# Design review: a minibinder for a RING-type E3 ubiquitin transferase

The target is a RING-type E3 ubiquitin transferase, or one domain of it, from the fish group Osteoglossocephalai.

Target sequence: MARLSLDVTSAMKRSDLLQYSTVLTLDTKTAHKRIALSENFTKATVSDAPASYPDGPARFSVCSQVLCTKGFSCGRHYWEVKMSSNNFCGLGLAYNSIDRKGPASRLGRNRQSWCIEWFNVKLSAWHDSRETELENPNPSRVGILLDCEEGTVTFFKISERAYPFHTFICSFTEAVYPAFWIFSCSSSITLCKLTN

Starting binder, 82 residues: MSEEEEEERRRRLRELIERVADRIDPDEYPELEFDLEIILEMADDESVSFDVLIAILLRVLDFFRGPIPPSFRRRAAALRRE

A model of the two together, with the target as the first chain:
Amino acid sequence: MARLSLDVTSAMKRSDLLQYSTVLTLDTKTAHKRIALSENFTKATVSDAPASYPDGPARFSVCSQVLCTKGFSCGRHYWEVKMSSNNFCGLGLAYNSIDRKGPASRLGRNRQSWCIEWFNVKLSAWHDSRETELENPNPSRVGILLDCEEGTVTFFKISERAYPFHTFICSFTEAVYPAFWIFSCSSSITLCKLTN
Amino acid sequence: MSEEEEEERRRRLRELIERVADRIDPDEYPELEFDLEIILEMADDESVSFDVLIAILLRVLDFFRGPIPPSFRRRAAALRRE
């Protein structure tokens, strides 16, 4: 009961978030060769062997990362991610202009991206190489609400309700794309189907 | 295992990673170099157990079999906790 430091008074009904539901797919042109995409481009799994992706300008070649196909410049958008493991992974947003070919592409370690990152048991929020350590709620399902006009993105632990655990306050200057880092072999993330 | 023994095994792991990095051309294998830097970052995090570190290192070495002599993989396996 007291193991999680979630603010119960800030919990929301998931249905209040679902009105902003957005259908997302992972972009095969961006996926690092270590990341296999499946389930109609909604699931990313780290593989022991490289995928046979062609080289291309959009592909992350160093950091084990992938973007979604949609970028957002306006409105409110909500999506949910299910994680098979949360010990070396990250969820966030990136501009299309983010580096692809070097270590500068690491999510949260540049001005072009924002992410929450699980590194073993530690959860941190990263932007512009600045770390803010968070209390880790150990979620298996995370909801993400992007508000382009307010310049905010809020992360929720999803269970019987949606419990917010971090908000970035951003000044977006480009369209932002949902973005993922996954490092642990055989781990996966899934873009959840949200029906209405 | 004592704290001193754990620290010594981590030091030897870091030394091994550095020796692997010395054998690769970062311009030819930037992904491998980056992965090794991530593992070093893990090694600096006291909450990451040695067993986790070794498992991850072995998987990275398996992914990059071509540029890395097999002896490095054997040495990493030898550092595994008894």
């Amino acid at each position: 009961m007291a193991r999680l430091s979630l603010d119960v008074t800030s919990a929301m009904k998931r249905s209040d978030l679902l009105q902003y539901s957005t259908v997302l797919t992972l972009d095969t042109k961006t996926a690092h060769k270590r990341i296999a995409l499946s389930e109609n481009f909604t699931k990313a799994t780290v593989s022991d062997a490289p995928a046979s992706y062609p080289d291309g300008p959009a592909r992350f070649s160093v950091c084990s990362q992938v973007l979604c196909t949609k970028g957002f410049s306006c409105g409110r958008h909500y999506w949910e991610v299910k994680m098979s493991s949360n010990n070396f992974c990250g969820l966030g947003l990136a501009y299309n202009s983010i580096d692809r070919k070097g270590p500068a592409s690491r999510l949260g370690r540049n001005r072009q991206s924002w992410c929450i990152e699980w590194f073993n048991v530690k959860l941190s929020a990263w932007h512009d190489s600045r770390e803010t350590e968070l209390e880790n709620p150990n979620p298996s399902r995370v909801g993400i609400l992007l508000d382009c006009e307010e310049g905010t993105v809020t992360f929720f632990k999803i269970s019987e309700r949606a419990y917010p655990f971090h908000t970035f306050i951003c000044s977006f200057t480009e369209a932002v794309y949902p973005a993922f880092w996954i490092f642990s072999c055989s781990s996966s993330i899934t873009l959840c189907k949200l029906t209405n | 295992m004592s704290e001193e023994e754990e620290e010594e095994r981590r030091r030897r792991l870091r030394e091994l990673i550095e020796r692997v990095a010395d054998r690769i051309d970062p311009d030819e294998y930037p992904e491998l170099e980056f992965d090794l830097e991530i593992i070093l970052e893990m090694a600096d995090d006291e909450s990451v157990s040695f067993d986790v570190l070794i498992a991850i290192l072995l998987r990275v070495l398996d992914f990059f079999r071509g540029p890395i002599p097999p002896s490095f993989r054997r040495r990493a396996a030898a550092l595994r906790r008894e």

The target's site combines an aromatic patch (Phe88, Phe119, Trp181, Phe183) with polar loop residues such as Arg34, Asp48, Arg106 and Asn120. The binder covers it with helices 2 and 3 and their connecting loop. All structures and binding effects here, however plausible, are computed rather than measured.

## 1. Met42→Gln

Binder Met42, in helix 2, rests against target Phe88, Phe119 and Phe183. With Gln in place, the target is predicted to be engaged worse than by the starting design, which remains the current lead. No reliable pose emerges; an amide probably suits these rings poorly.

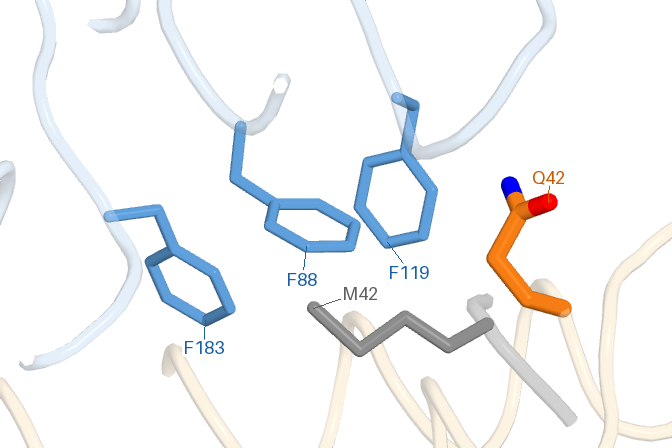
Met42→Gln beside target Phe88, Phe119 and Phe183, with the old side chain gray, the new orange and target residues blue. These views use one predicted model apiece and draw its polar contacts as dashes; the discussion ignores those that don't recur across predictions.

## 2. Ile56→Asn

Binder Ile56, in helix 3, only grazes target Phe183. Scoring the swap predicts better binding, making this the current lead. Asn56 meets target Ser184, while binder Ile39 and Arg59 gain contacts with target Phe183. A compact polar residue may help both helices settle against this loop.

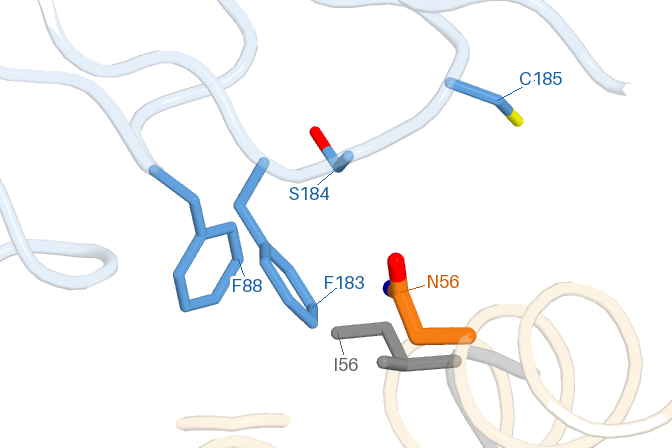
Ile56→Asn beside target Phe183, Ser184 and Cys185.

## 3. Glu31→Leu

In the current lead, Glu31 of helix 2 touches target Val62. Carrying Leu, the binder is greatly impaired in predicted binding, and the swap is dropped. Leu31 touches target His32 and Val62, but binder Asp35 loses target Phe183. Branched hydrophobic bulk may displace the helix.

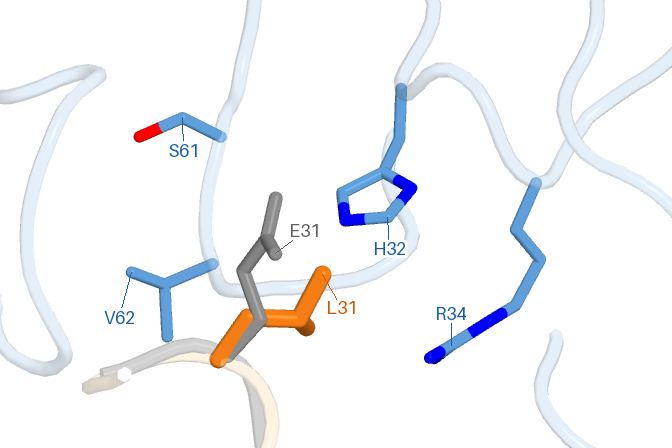
Glu31→Leu beside target His32, Arg34 and Val62.

## 4. Ile38→Gln

Binder Ile38, in helix 2, lies against target Phe119 and Phe183. With Gln in place, modelled engagement is worse than for the current lead, which stands. Gln38 keeps Phe183 and hydrogen-bonds to target Arg106, but leaves Phe119, and binder Ser47 loses its backbone bond to target Asn120. The new bond apparently cannot replace hydrophobic packing.

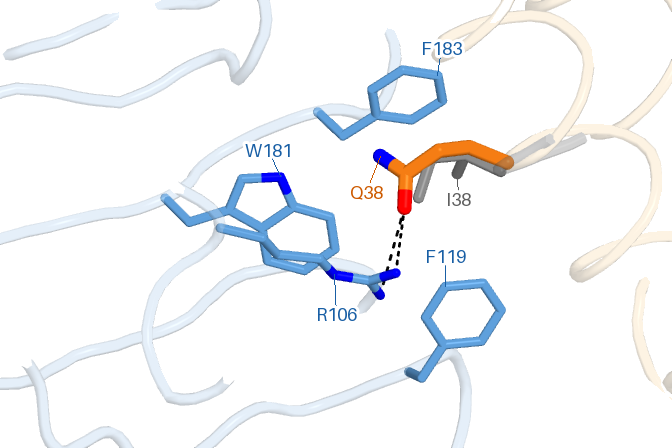
Ile38→Gln beside target Arg106, Phe119 and Phe183.

## 5. Val48→Thr

Val48, in the binder's loop, contacts target Phe88 and Asn120. Scoring the swap predicts essentially unchanged binding, so Val stays. Thr48 gives up Phe88 and hydrogen-bonds to Asn120, plausibly an even trade between similarly shaped side chains.

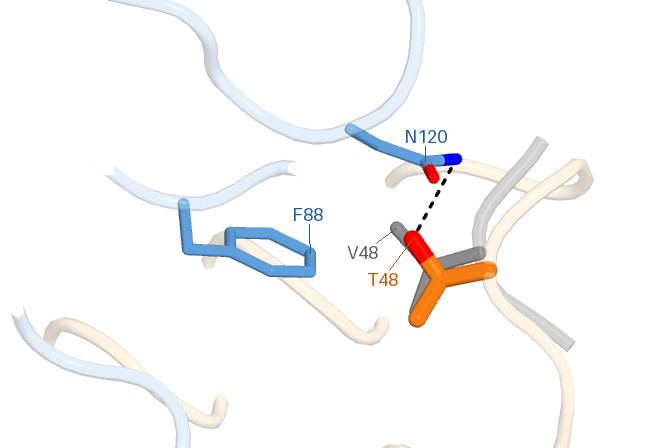
Val48→Thr beside target Phe88 and Asn120.

## 6. Asp35→Ile + Arg59→Gln + Phe63→Met

In helix 2, Asp35 forms a salt bridge with target Arg34 and touches Phe183. In helix 3, Arg59 contacts target Phe183 and Cys185, and Phe63 covers target Arg34 and Asp48 through Pro50. Carrying all three swaps, the binder is predicted to bind far worse than the current lead, so none is kept.

Gln59 hydrogen-bonds to target Arg34 and Ser47, but Met63 covers less, and binder positions 35 and 41 lose their salt bridges. Any of these losses could contribute.

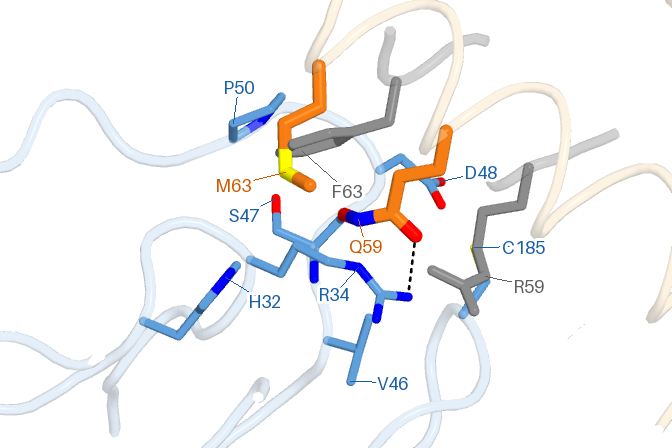
Arg59→Gln + Phe63→Met beside target Arg34, Ser47, Pro50 and Cys185.

## 7. Asn56→Arg

Binder Asn56 sits against target Ser184. With Arg in place, the target is expected to be engaged worse than by the current lead, so Asn stays. Arg56 bonds to the backbone of target Phe183 but approaches target Arg34, where repulsion may outweigh the gain.

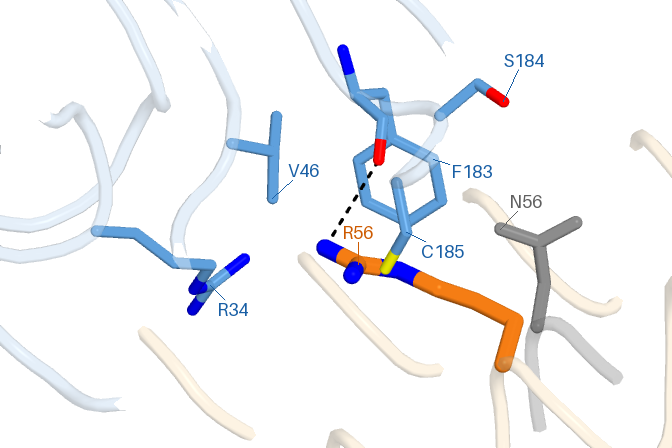
Asn56→Arg beside target Arg34, Phe183 and Ser184.

## 8. Arg59→Ser

Binder Arg59 bonds to the target's Phe183 backbone, touches its Cys185 and lies near its Arg34. Scoring the swap predicts better binding, and this variant becomes the current lead. Ser59 hydrogen-bonds to Arg34, probably turning a repulsive neighbour into a partner.

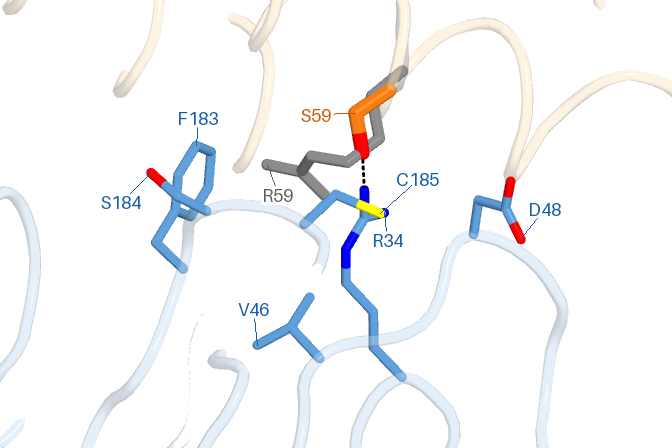
Arg59→Ser beside target Arg34, Asp48, Phe183 and Cys185.

## 9. Glu31→Ala + Ile38→Phe + Ser47→Thr

Binder Glu31 touches target Val62, Ile38 touches target Phe183, and the binder's loop residue Ser47 hydrogen-bonds to target Asn120. Carrying these swaps, the binder is improved in predicted binding and becomes the current lead.

Phe38 reaches the whole aromatic patch and target Arg106. Ala31 keeps Val62, while Thr47 keeps the Asn120 bonds and adds target Val121. Binder Asp35 loses its salt bridge. Fuller aromatic packing is a plausible cause, but no variant isolates it.

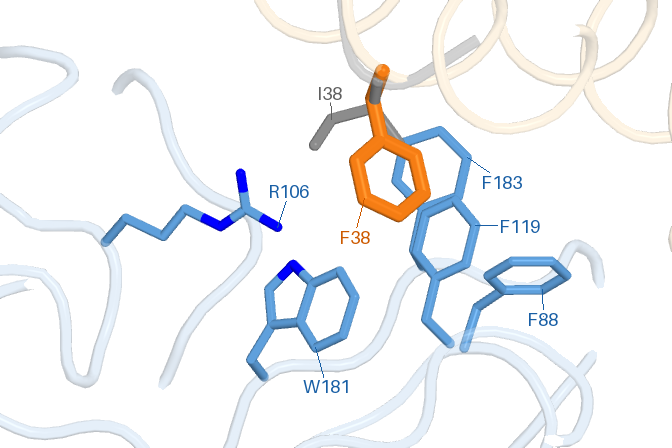
Ile38→Phe beside target Phe88, Arg106, Phe119, Trp181 and Phe183.

## 10. Glu41→Arg

Binder Glu41, in helix 2, leans on target Phe119. With Arg in place, the target is engaged about as well in the model, and the current lead stands. Arg41 keeps Phe119 but nears target Arg106, which binder Phe38 no longer touches. Charge seems to matter little here.

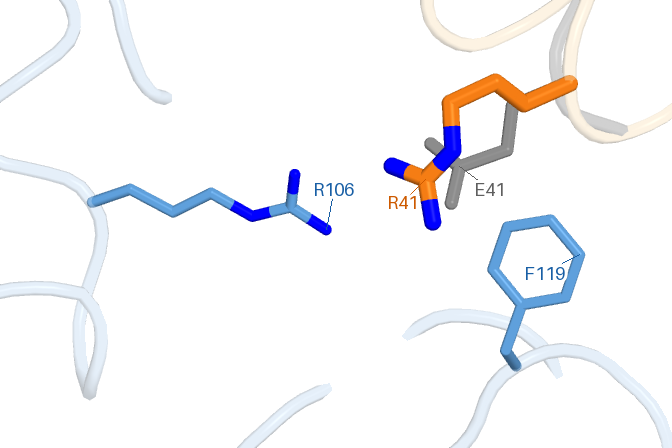
Glu41→Arg beside target Arg106 and Phe119.

## 11. Met42→Ile + Val60→Ile + Asp62→Lys

Binder Met42 contacts target Phe88, Phe119 and Phe183. In helix 3, Val60 brushes target Arg34 and Phe183, and Asp62 lies near the like-charged target Asp48. Scoring the set predicts roughly unchanged binding, so it is not adopted.

Ile42 loses Phe183, Ile60 sits more firmly on Arg34 and Phe183, and Lys62 touches Asp48. Gains and losses may cancel.

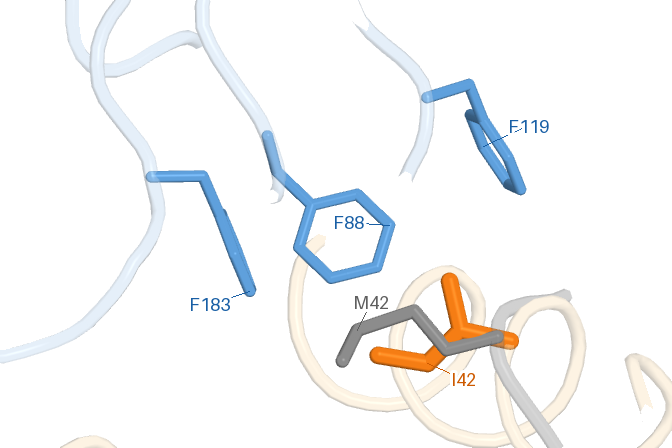
Met42→Ile beside target Phe88, Phe119 and Phe183.

## 12. Asp62→Lys

Binder Asp62, near target Asp48, now changes alone. Carrying Lys, the binder is about unchanged in predicted binding, and the current lead stays. Lys62 touches Asp48 without a salt bridge, while binder Ser59 loses its backbone bond to target Arg34, possibly offsetting any relief from repulsion.

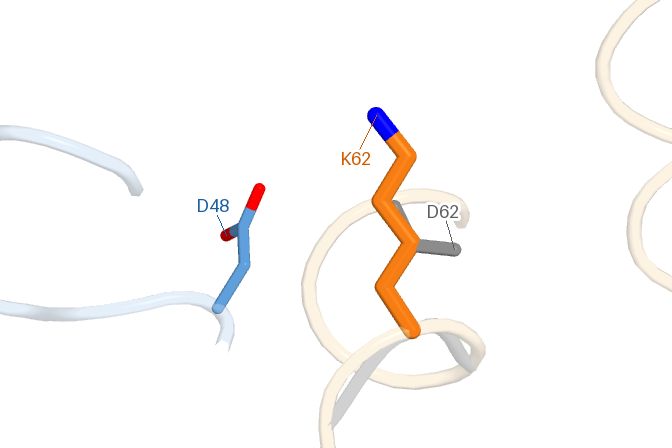
Asp62→Lys beside target Asp48.

## 13. Phe34→Tyr + Asp35→Leu + Val60→Ile

Binder Phe34, in helix 2, nestles among target Val62, Cys63, Pro103 and Arg106. Binder Asp35 touches target Phe183, and Val60 skims target Arg34 and Phe183. With these swaps in place, predicted engagement is far worse than for the current lead, and all are dropped.

Tyr34 loses Pro103, Leu35 and Ile60 touch Phe183, and binder Asp45, Asn56 and Ser59 lose some contacts. Since Ile60 is tolerated in variant 11, suspicion falls on positions 34 and 35.

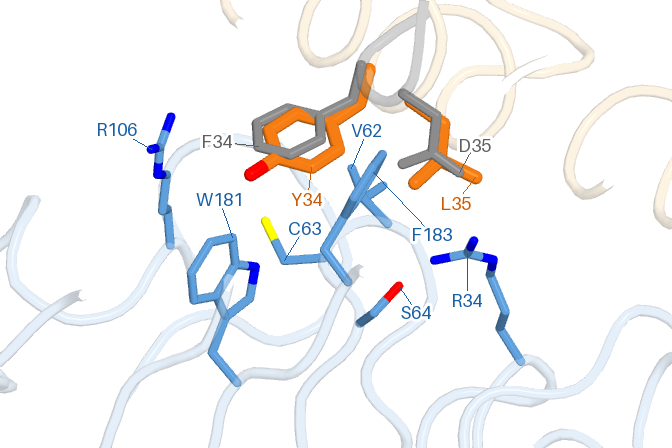
Phe34→Tyr + Asp35→Leu beside target Arg34, Val62, Cys63, Arg106 and Phe183.

## 14. Ile39→Lys

Binder Ile39, in helix 2, rests on target Phe183. Scoring the swap predicts much poorer binding, so Ile stays. Lys39 still reaches Phe183, but binder Phe34, Thr47 and Asn56 all lose interactions. Accommodating a charge beside the ring may shift the whole binder.

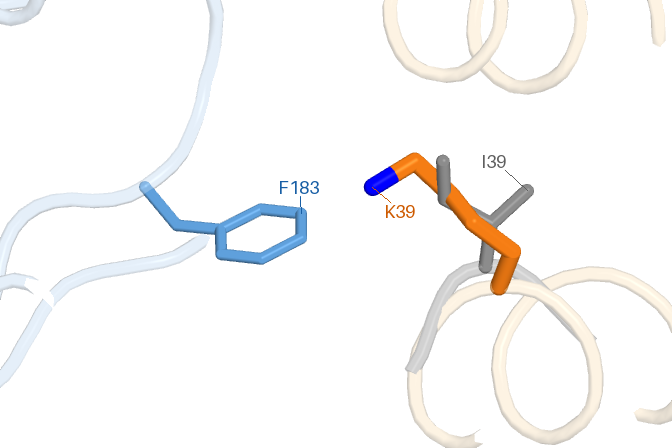
Ile39→Lys beside target Phe183.

## 15. Phe38→Tyr + Glu41→Ser + Met42→Asp

Binder Phe38 and Met42 cover the aromatic patch, and Glu41 touches target Phe119. Carrying these swaps, the binder is severely impaired in predicted binding, and the current lead stands. The pose is too uncertain to show contacts. Asp42 among the rings is a likely liability, echoing variant 1, though the other swaps may contribute.

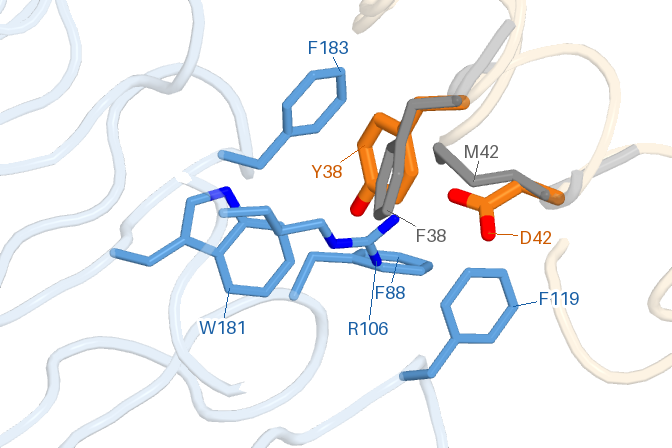
Phe38→Tyr + Met42→Asp, laid onto the earlier design's pose, beside target Phe88, Phe119, Trp181 and Phe183.

## 16. Val48→Asn

Binder Val48 contacts target Phe88 and Asn120. With Asn in place, the target is predicted to be engaged worse than by the current lead, so Val stays. Asn48 hydrogen-bonds to Asn120 but leaves Phe88, and binder Thr47 loses target Val121. Because Thr48 makes a similar trade without penalty, the β-branched shape of Val and Thr may be what supports this loop.

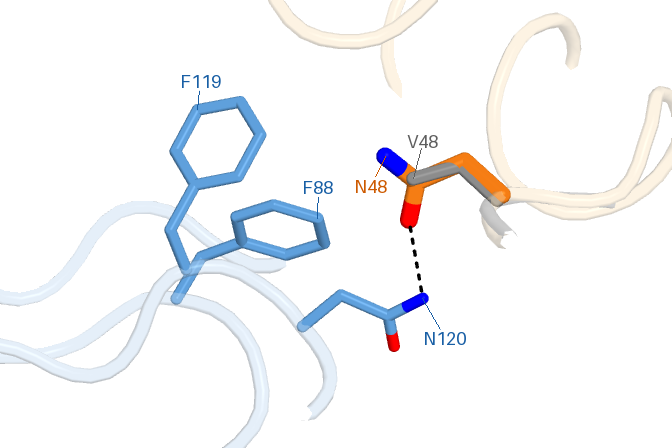
Val48→Asn beside target Phe88, Phe119 and Asn120.

## What this target wants

The best design is variant 9, predicted to bind far better than the start, with a confidently modelled interface. It carries Glu31→Ala + Ile38→Phe + Ser47→Thr + Ile56→Asn + Arg59→Ser.

Final sequence: MSEEEEEERRRRLRELIERVADRIDPDEYPALEFDLEFILEMADDETVSFDVLIANLLSVLDFFRGPIPPSFRRRAAALRRE

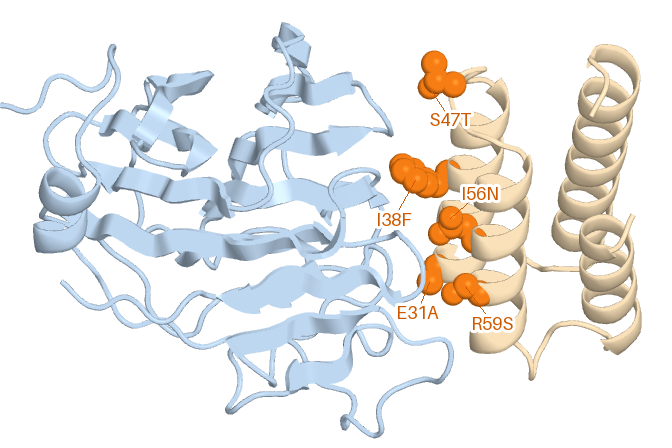
The final complex, with the target pale blue, the binder pale orange and side chains that differ from the start as orange spheres.

The predictions favor a hydrophobic face on binder helix 2: Phe38, Ile39 and Met42 over the target's aromatic patch, with Phe34 against target Val62 and Pro103. In the binder's loop, they favor hydrogen bonding from position 47 to target Asn120 and a β-branched residue at 48. On helix 3, they favor compact polar residues, Asn56 by target Cys185 and Ser59 by target Arg34, with Phe63 retained across the neighbouring target loops.

Binder positions 41 and 62 tolerate charge reversal in the models. The predictions argue against Gln at 38, Lys at 39, polar residues at 42, Leu at 31, and Arg at 56 or 59, near target Arg34. Hydrophobic replacements for binder Asp35 also warrant caution, though they appear only alongside other swaps.